# Nanobody mutations against a DUF3850 protein

The target is a DUF3850 domain-containing protein from Tunavirinae.

Target sequence: MKRKQHDLKIEPVHFFGVQMGGKKAEFRLNDRDFQEGDVLRLREWHYGDYTGREVSVLITDVTDVTKYINRANADTHNGNNFVMLSFNILPGTLCNKVYV

Starting nanobody, numbered sequentially along the chain: QVQLVESGGGLVQAGGSLRLSCAASGNLFKDYIMGWYRQTPGSQRELVATIAYRAGNFAGNTNYVDSVKGRFTISGDNAKNTVYLQMSSLKPEDTAVYYCNLEQYDYSRYRYLSYWGQGTQVTVSS

Backbone model:
Amino acid sequence: MKRKQHDLKIEPVHFFGVQMGGKKAEFRLNDRDFQEGDVLRLREWHYGDYTGREVSVLITDVTDVTKYINRANADTHNGNNFVMLSFNILPGTLCNKVYV
Amino acid sequence: QVQLVESGGGLVQAGGSLRLSCAASGNLFKDYIMGWYRQTPGSQRELVATIAYRAGNFAGNTNYVDSVKGRFTISGDNAKNTVYLQMSSLKPEDTAVYYCNLEQYDYSRYRYLSYWGQGTQVTVSS
């Protein structure tokens, strides 16, 4: 089974956490059928614009966490479940150009 | 504030090696990312390699641009807050000013704090 790539926006504080190696999971609505072995292309996004920084991570586990979400929130998402996506950084995928 | 002191640049023949050093001092947070960037005249400053400092260690969470992978190695000395870029099998295309960078995230102000060294020239002759 070939893996899929999913492009996701990520806020700067969380992008920093991924770069640090400490942030190894993302909480997401499973609107794209995330699977173990898929790649997340995390594109840093701030105030309506991409910053130009990105990094890719490999999904190592998908945990359904819907039962921990209050019912009103879960009911408003077309029956999609909520997942915690555990991942590892893919080496060499950090892209950052700094214009000084 | 944070100060970065770079050293180790110079002139070297193609195929040779150099080791760059960058010592960080000042108001360092517990977690930060150090890295090396390089710039040629008329171009944007480009990432070469990064390494994360977390929980008192340069933890080996390293990233490299493809053009240097297998030739350059970034490492850190935990006790000295110093990172090194070991450059081997140097090519004329590696000629650039190399800049040390340190980034920390200020959670109280929700912004990066980014610091740069003065730059050190690396020149690789054929």

All structures and binding effects described here are computed, and none has been measured.

## CDR3 and its supporting residues

Q: The binder's Tyr110, in CDR3, makes no lasting contact with the target. What does Tyr110Met do?

A: The predicted effect is neutral, so the starting design remains the reference, the best design so far. Methionine only grazes target Val13, probably too lightly to matter.

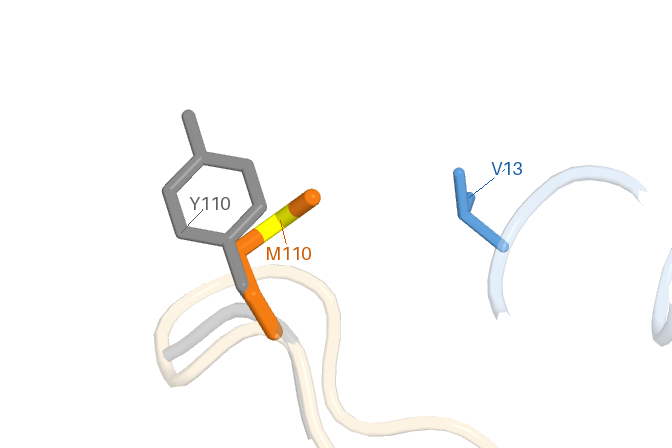
Tyr110Met near target Val13, with the old side chain in gray, the new one in orange and target residues in blue. Only one of the repeated predictions is pictured each time, with dashes for its possible hydrogen bonds; the text follows the consensus of the predictions, so the two can differ.

Q: The binder's Tyr105 rests against Pro12, Val13 and Phe16 on a target helix. What if Tyr105Phe is combined with Tyr110Met?

A: This variant is predicted to stabilize the complex and becomes the reference. Phe105 keeps all three partners, and Met110 now lies against Val13. Since Tyr110Met alone was neutral, Tyr105Phe probably drives the gain: a ring without a hydroxyl should suit this nonpolar patch.

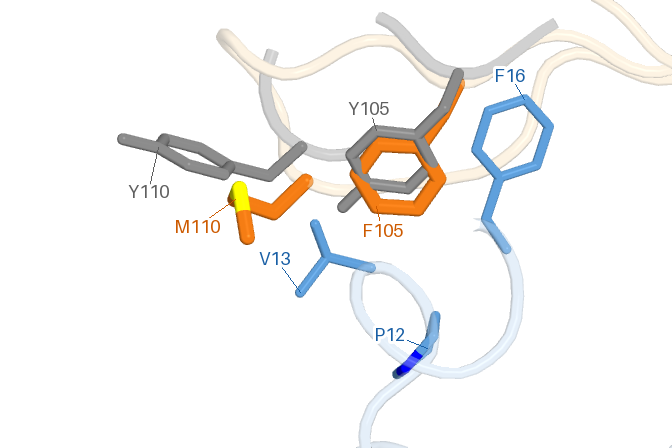
Tyr105Phe and Tyr110Met with target Pro12, Val13 and Phe16.

Q: In the binder, Phe29 (CDR1) has no regular target partner, Thr50 (CDR2) brushes target Gln19 and Leu94, and Glu103 (CDR3) forms a salt bridge with target Arg53. How do Phe29Tyr, Thr50Ser and Glu103Asp fare together?

A: They are computed to be favorable, and all three enter the reference. Tyr29 stays out of contact, Ser50 brushes only Leu94, and Asp103 keeps the salt bridge. Binder Leu47 gains a backbone hydrogen bond with target Asn96, while binder Tyr112 loses its bond to the target's Pro12 backbone and binder Trp116 leaves target Val98. The shorter acid may let the chains settle differently, but no single mutation can be credited.

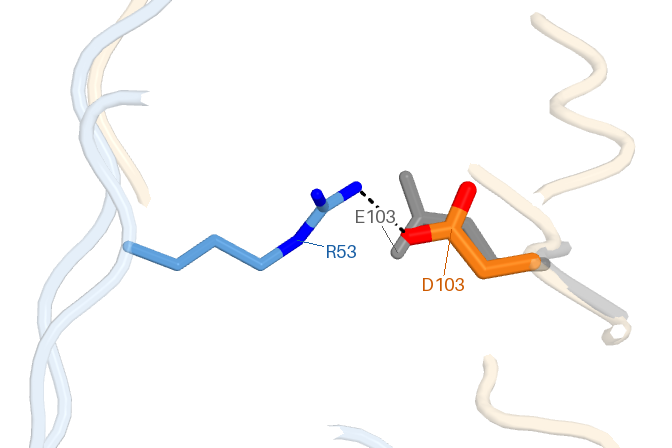
Glu103Asp with target Arg53.

Q: The binder's Arg109, in CDR3, has no persistent target contact. Does Arg109Leu matter?

A: Predicted binding is essentially unchanged, and the reference stands. Leucine finds no partner either, which likely explains the tolerance, although binder Tyr112 stops resting against target Glu44.

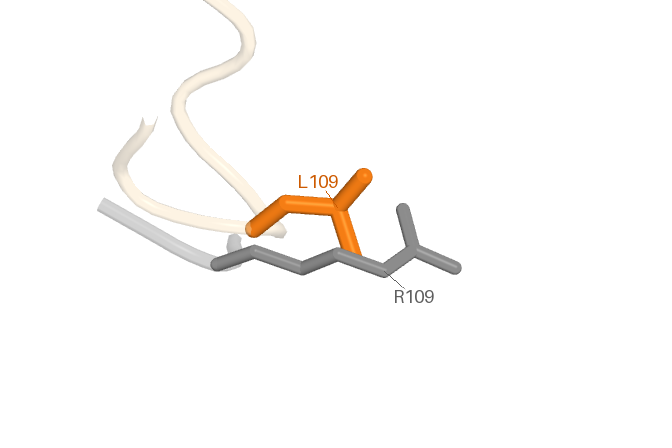
Arg109Leu, with no target residue close enough to draw.

Q: Binder Phe105 covers target Pro12, Val13 and Phe16, while binder Ser114 skims target Arg53. What follows from Phe105Ile with Ser114Gly?

A: The pair is predicted to destabilize the complex greatly and is discarded. The nanobody cannot be placed reliably, so its new contacts are unknown. Isoleucine may cover the patch poorly, or glycine may loosen CDR3.

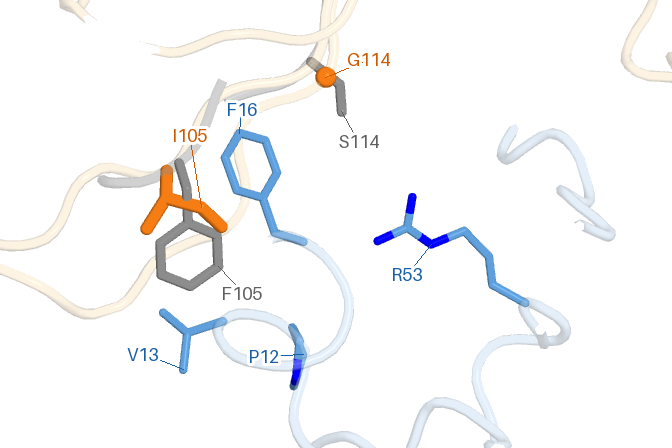
Phe105Ile and Ser114Gly with target Pro12, Val13, Phe16 and Arg53.

## The aromatic side chains

Q: Binder Tyr53 (CDR2) lightly touches target Met20. Binder Tyr112 (CDR3) lies against target Pro12, Phe16, Glu44 and Arg53, with a hydrogen bond to Glu44. How does Tyr53Ile plus Tyr112His compare?

A: It is inferior by the score and is not kept. Ile53 still grazes Met20, and binder Trp116 regains target Val98. His112 retains Phe16, Arg53 and the hydrogen bond, but no longer rests against Pro12 or Glu44. The smaller ring may fill the site less well, though neither mutation is tested alone.

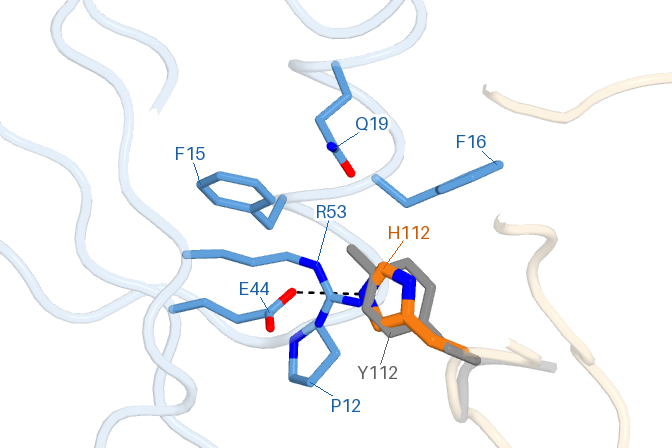
Tyr112His with target Pro12, Phe15, Phe16, Gln19, Glu44 and Arg53.

Q: What happens when Phe105Leu alone replaces the binder's ring over target Pro12, Val13 and Phe16?

A: It is predicted to weaken binding sharply, so Phe105 stays. No dependable binding arrangement emerges. Leucine is also hydrophobic, which suggests that the patch needs the size and flat face of a ring as well.

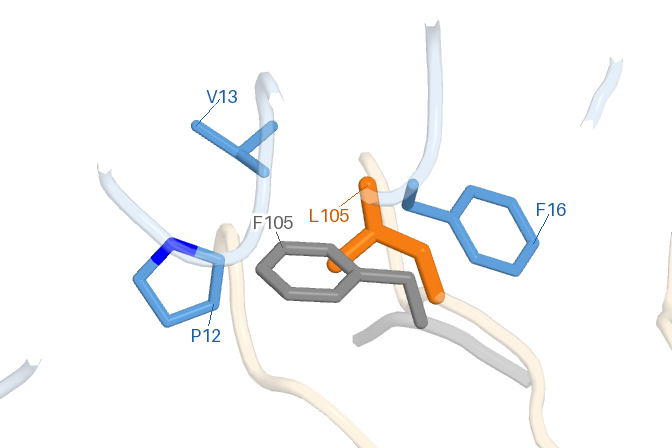
Phe105Leu with target Pro12, Val13 and Phe16.

Q: The binder's Tyr32, in CDR1, just reaches target Phe16 and Met20. What is the effect of Tyr32Phe?

A: The variant is about level with the reference by the score and is not adopted. Phe32 makes the same faint contacts, and binder Trp116 picks up target Val98. The hydroxyl appears to contribute little.

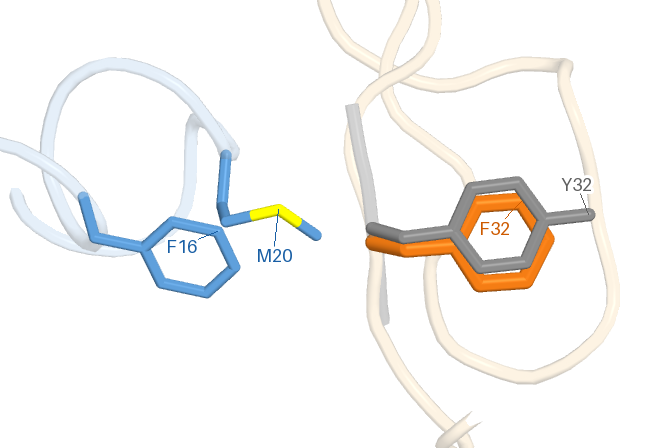
Tyr32Phe with target Phe16 and Met20.

## Around target Met20 and Arg53

Q: Binder Ile33 (CDR1) sits against target Phe16, Gln19 and Met20, and binder Arg54 (CDR2) leans on Met20. What comes of Ile33Val with Arg54Leu?

A: The predicted effect is strongly negative, and both are dropped. The variant has no credible placement on the target. Valine could leave a gap against the helix, but its effect cannot be separated from that of Leu54.

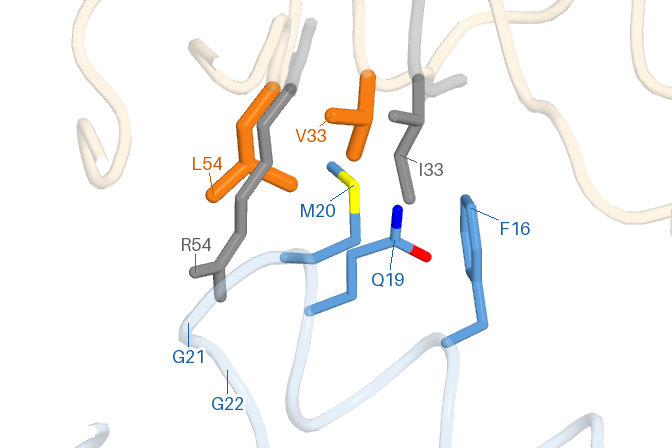
Ile33Val and Arg54Leu with target Phe16, Gln19, Met20, Gly21 and Gly22.

Q: Arg54Ser changes a binder contact with target Met20, and Phe105Ile changes the one with target Pro12, Val13 and Phe16. How does the combination do?

A: It is computed to be highly unfavorable, leaving the reference in place. Its position on the target is unresolved. Loss of the ring is the likelier cause, given the result of Phe105Leu.

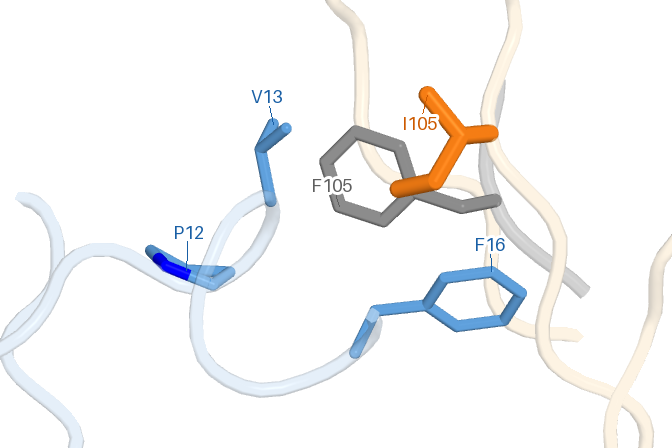
Phe105Ile with target Pro12, Val13 and Phe16.

Q: Binder Tyr32 brushes target Phe16 and Met20, and binder Arg54 also contacts Met20. What about Tyr32Asp with Arg54Gly?

A: The variant is far inferior by the score and is set aside, with no trustworthy geometry to inspect. A negative charge beside nonpolar residues may be costly, and glycine may make CDR2 too flexible.

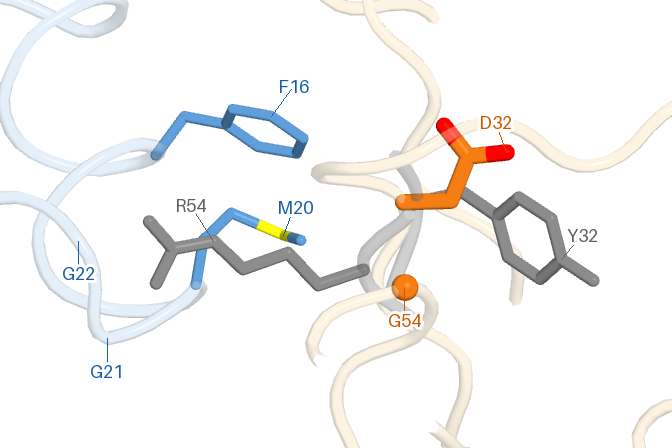
Arg54Gly and Tyr32Asp laid onto the reference pose, with target Phe16, Met20, Gly21 and Gly22.

Q: Binder Asp103 forms the salt bridge with target Arg53. What does the similarly sized but uncharged replacement Asp103Asn do?

A: It is predicted to destabilize the complex, so aspartate is retained. Asn103 only skims target Phe16 and Arg53. Binder Arg45 and Leu47 lose their backbone hydrogen bonds to target Val98 and Asn96. Binder Tyr112 gains hydrogen bonds to Arg53 and the target's Pro12 backbone, but stops resting on Pro12. The negative charge, shared by glutamate and aspartate, probably helps hold the interface in position.

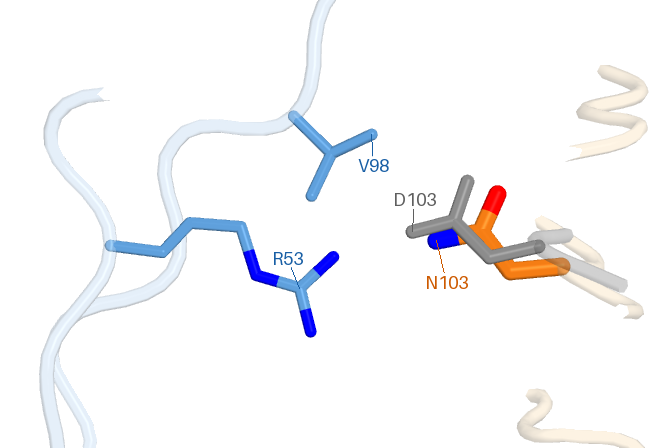
Asp103Asn with target Arg53 and Val98.

Q: Binder Arg54 lies against target Met20. How does Arg54Ser behave on its own?

A: The computed effect is negligible, and the reference is unchanged. Ser54 makes only slight contact with Met20. Binder Tyr112 gains hydrogen bonds to target Gln19 and the Phe16 backbone while easing away from target Glu44. Arginine thus seems dispensable, which points to Phe105Ile as the problem in their earlier pairing.

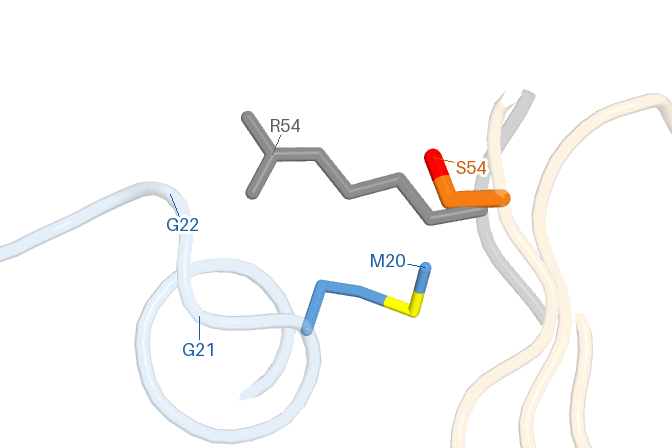
Arg54Ser with target Met20, Gly21 and Gly22.

## Along the target helix

Q: In the binder, Asp31 (CDR1) contacts target Met20, Ser50 grazes target Leu94, and Phe105 covers target Pro12, Val13 and Phe16. What results from Asp31Glu, Ser50Asp and Phe105His?

A: Together they are predicted to weaken binding severely, and none is kept. No convincing complex is obtained. Histidine's smaller, polar ring may suit the nonpolar patch badly, although either new acid could contribute.

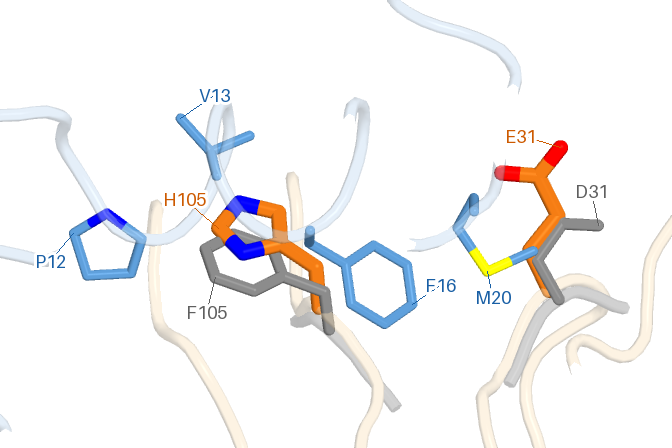
Phe105His and Asp31Glu with target Pro12, Val13, Phe16 and Met20.

Q: The binder's Ala52, in CDR2, touches target Met20. What does Ala52Leu change?

A: The predicted effect is positive, and this variant becomes the reference. Leu52 still contacts Met20, and binder Arg54 adds a hydrogen bond to that residue's backbone. Binder Tyr112 trades its hydrogen bond with target Glu44 for bonds to target Gln19 and the Phe16 backbone. Arg54Ser produced those two bonds without a gain, so fuller nonpolar coverage of Met20 is the more plausible explanation.

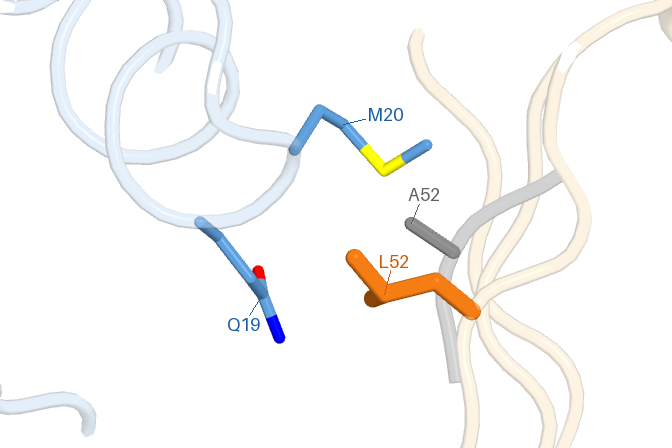
Ala52Leu with target Gln19 and Met20.

Q: Binder Asp31 rests on target Met20, binder Tyr32 grazes it, and binder Phe105 meets target Pro12, Val13 and Phe16. How do Asp31Gly, Tyr32Arg and Phe105Ile fare?

A: The set is computed to be very unfavorable and is rejected. Its contacts are too uncertain to describe. This matches the other variants carrying Phe105Ile, so it reveals little about the CDR1 mutations.

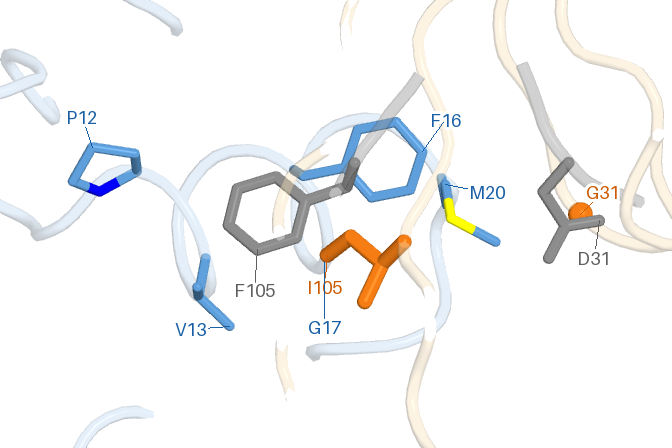
Phe105Ile and Asp31Gly with target Pro12, Val13, Phe16, Gly17 and Met20.

Q: Binder Asp31 contacts target Met20. Binder Tyr112 nestles among target Pro12, Phe16, Glu44 and Arg53, and hydrogen-bonds to Gln19 and the Phe16 backbone. What do Asp31Tyr and Tyr112Trp do?

A: They are predicted to destabilize the complex substantially, so the reference holds. No reliable fit is found. Tryptophan lacks tyrosine's hydroxyl and may crowd the site, but the added bulk at position 31 could also be responsible.

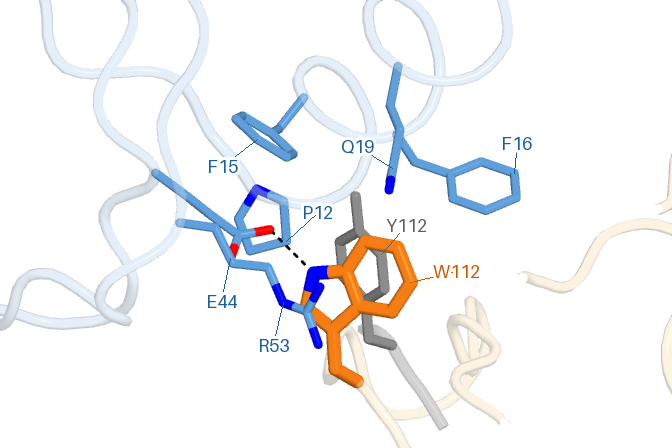
Tyr112Trp with target Pro12, Phe15, Phe16, Gln19, Glu44 and Arg53.

Q: Binder Asp31 and Leu52 both contact target Met20, while binder Tyr107 (CDR3) lies on target Val13. How does a variant with Asp31Ser, Leu52Thr and Tyr107Val compare?

A: It is much inferior by the score and is not carried forward. Ser31 only brushes target Phe16 and Met20, Thr52 still meets Met20, and Val107 loses Val13. Binder Tyr112 returns to its bond with target Glu44, giving up those to Gln19 and Phe16. Binder Asn63 gains contact with target Gly92 and a hydrogen bond to the Thr93 backbone. Thinner coverage of the helix by three smaller side chains probably outweighs these additions.

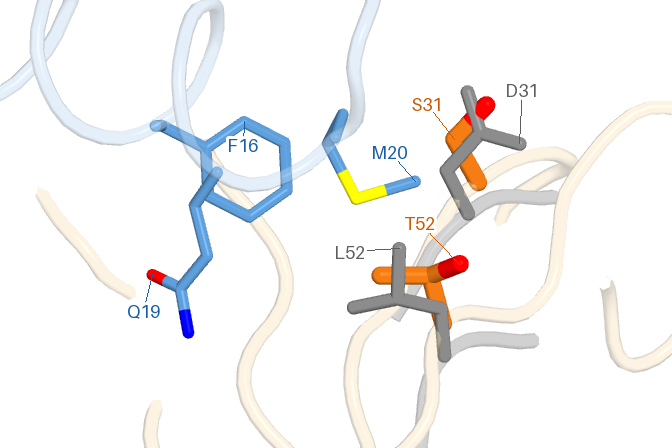
Leu52Thr and Asp31Ser with target Phe16, Gln19 and Met20.

Q: Binder Ile33 meets target Phe16, Gln19 and Met20, and binder Phe105 meets target Pro12, Val13 and Phe16. What happens with Ile33Leu plus Phe105Tyr?

A: The predicted effect is heavily negative, and neither is adopted. The binding orientation is left uncertain. The starting design accommodated Tyr105, so leucine's different branching at position 33 is a suspect, though the restored hydroxyl may add to the cost.

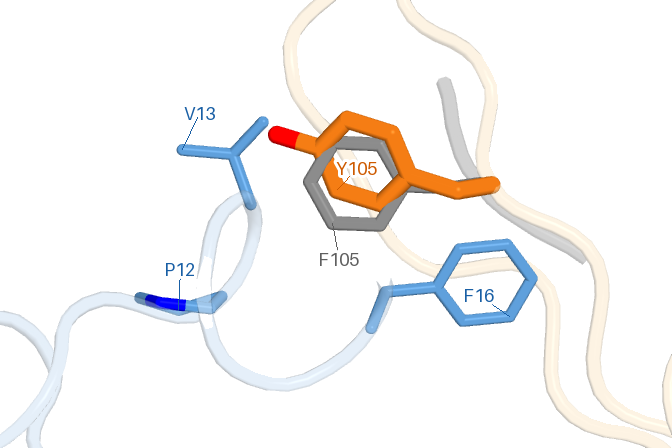
Phe105Tyr with target Pro12, Val13 and Phe16.

## The whole interface

The best design overall is the Ala52Leu variant, which also carries Phe29Tyr, Thr50Ser, Glu103Asp, Tyr105Phe and Tyr110Met. It is far superior to the start by the score, and its predicted interface is moderately confident.

Final sequence: QVQLVESGGGLVQAGGSLRLSCAASGNLYKDYIMGWYRQTPGSQRELVASILYRAGNFAGNTNYVDSVKGRFTISGDNAKNTVYLQMSSLKPEDTAVYYCNLDQFDYSRMRYLSYWGQGTQVTVSS

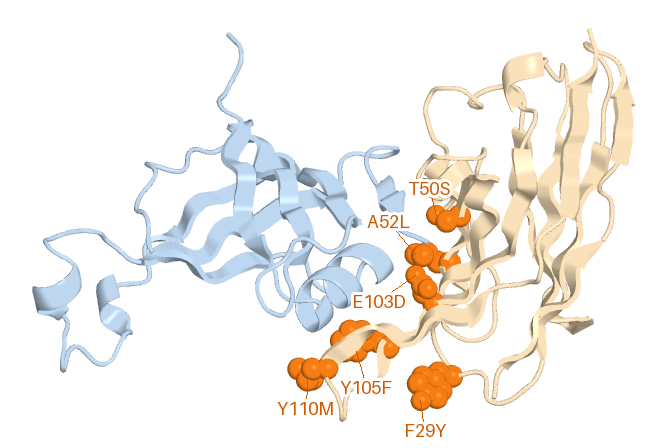
The final complex, with the target in pale blue, the binder in pale orange and side chains that differ from the start as orange spheres.

The predictions favor nonpolar coverage of the target helix: binder Phe105 over Pro12, Val13 and Phe16, binder Tyr107 and Met110 beside Val13, and binder Leu52 against Met20. They also favor an acid at binder position 103, facing target Arg53. Ile33 and Tyr112 appear worth keeping on the binder, although both were changed only in combinations.

The binder's framework supplies another contact area along target Leu94 to Val100, including backbone hydrogen bonds from Arg45, Leu47 and Asn63. These framework residues were not mutated, so their side-chain preferences are unknown.

The predictions argue most clearly against an aliphatic residue at binder position 105 and against neutralizing position 103. Shrinking several helix contacts at once also looks costly. Arg109Leu, Tyr32Phe and Arg54Ser are each computed to be tolerated, but offer no clear gain.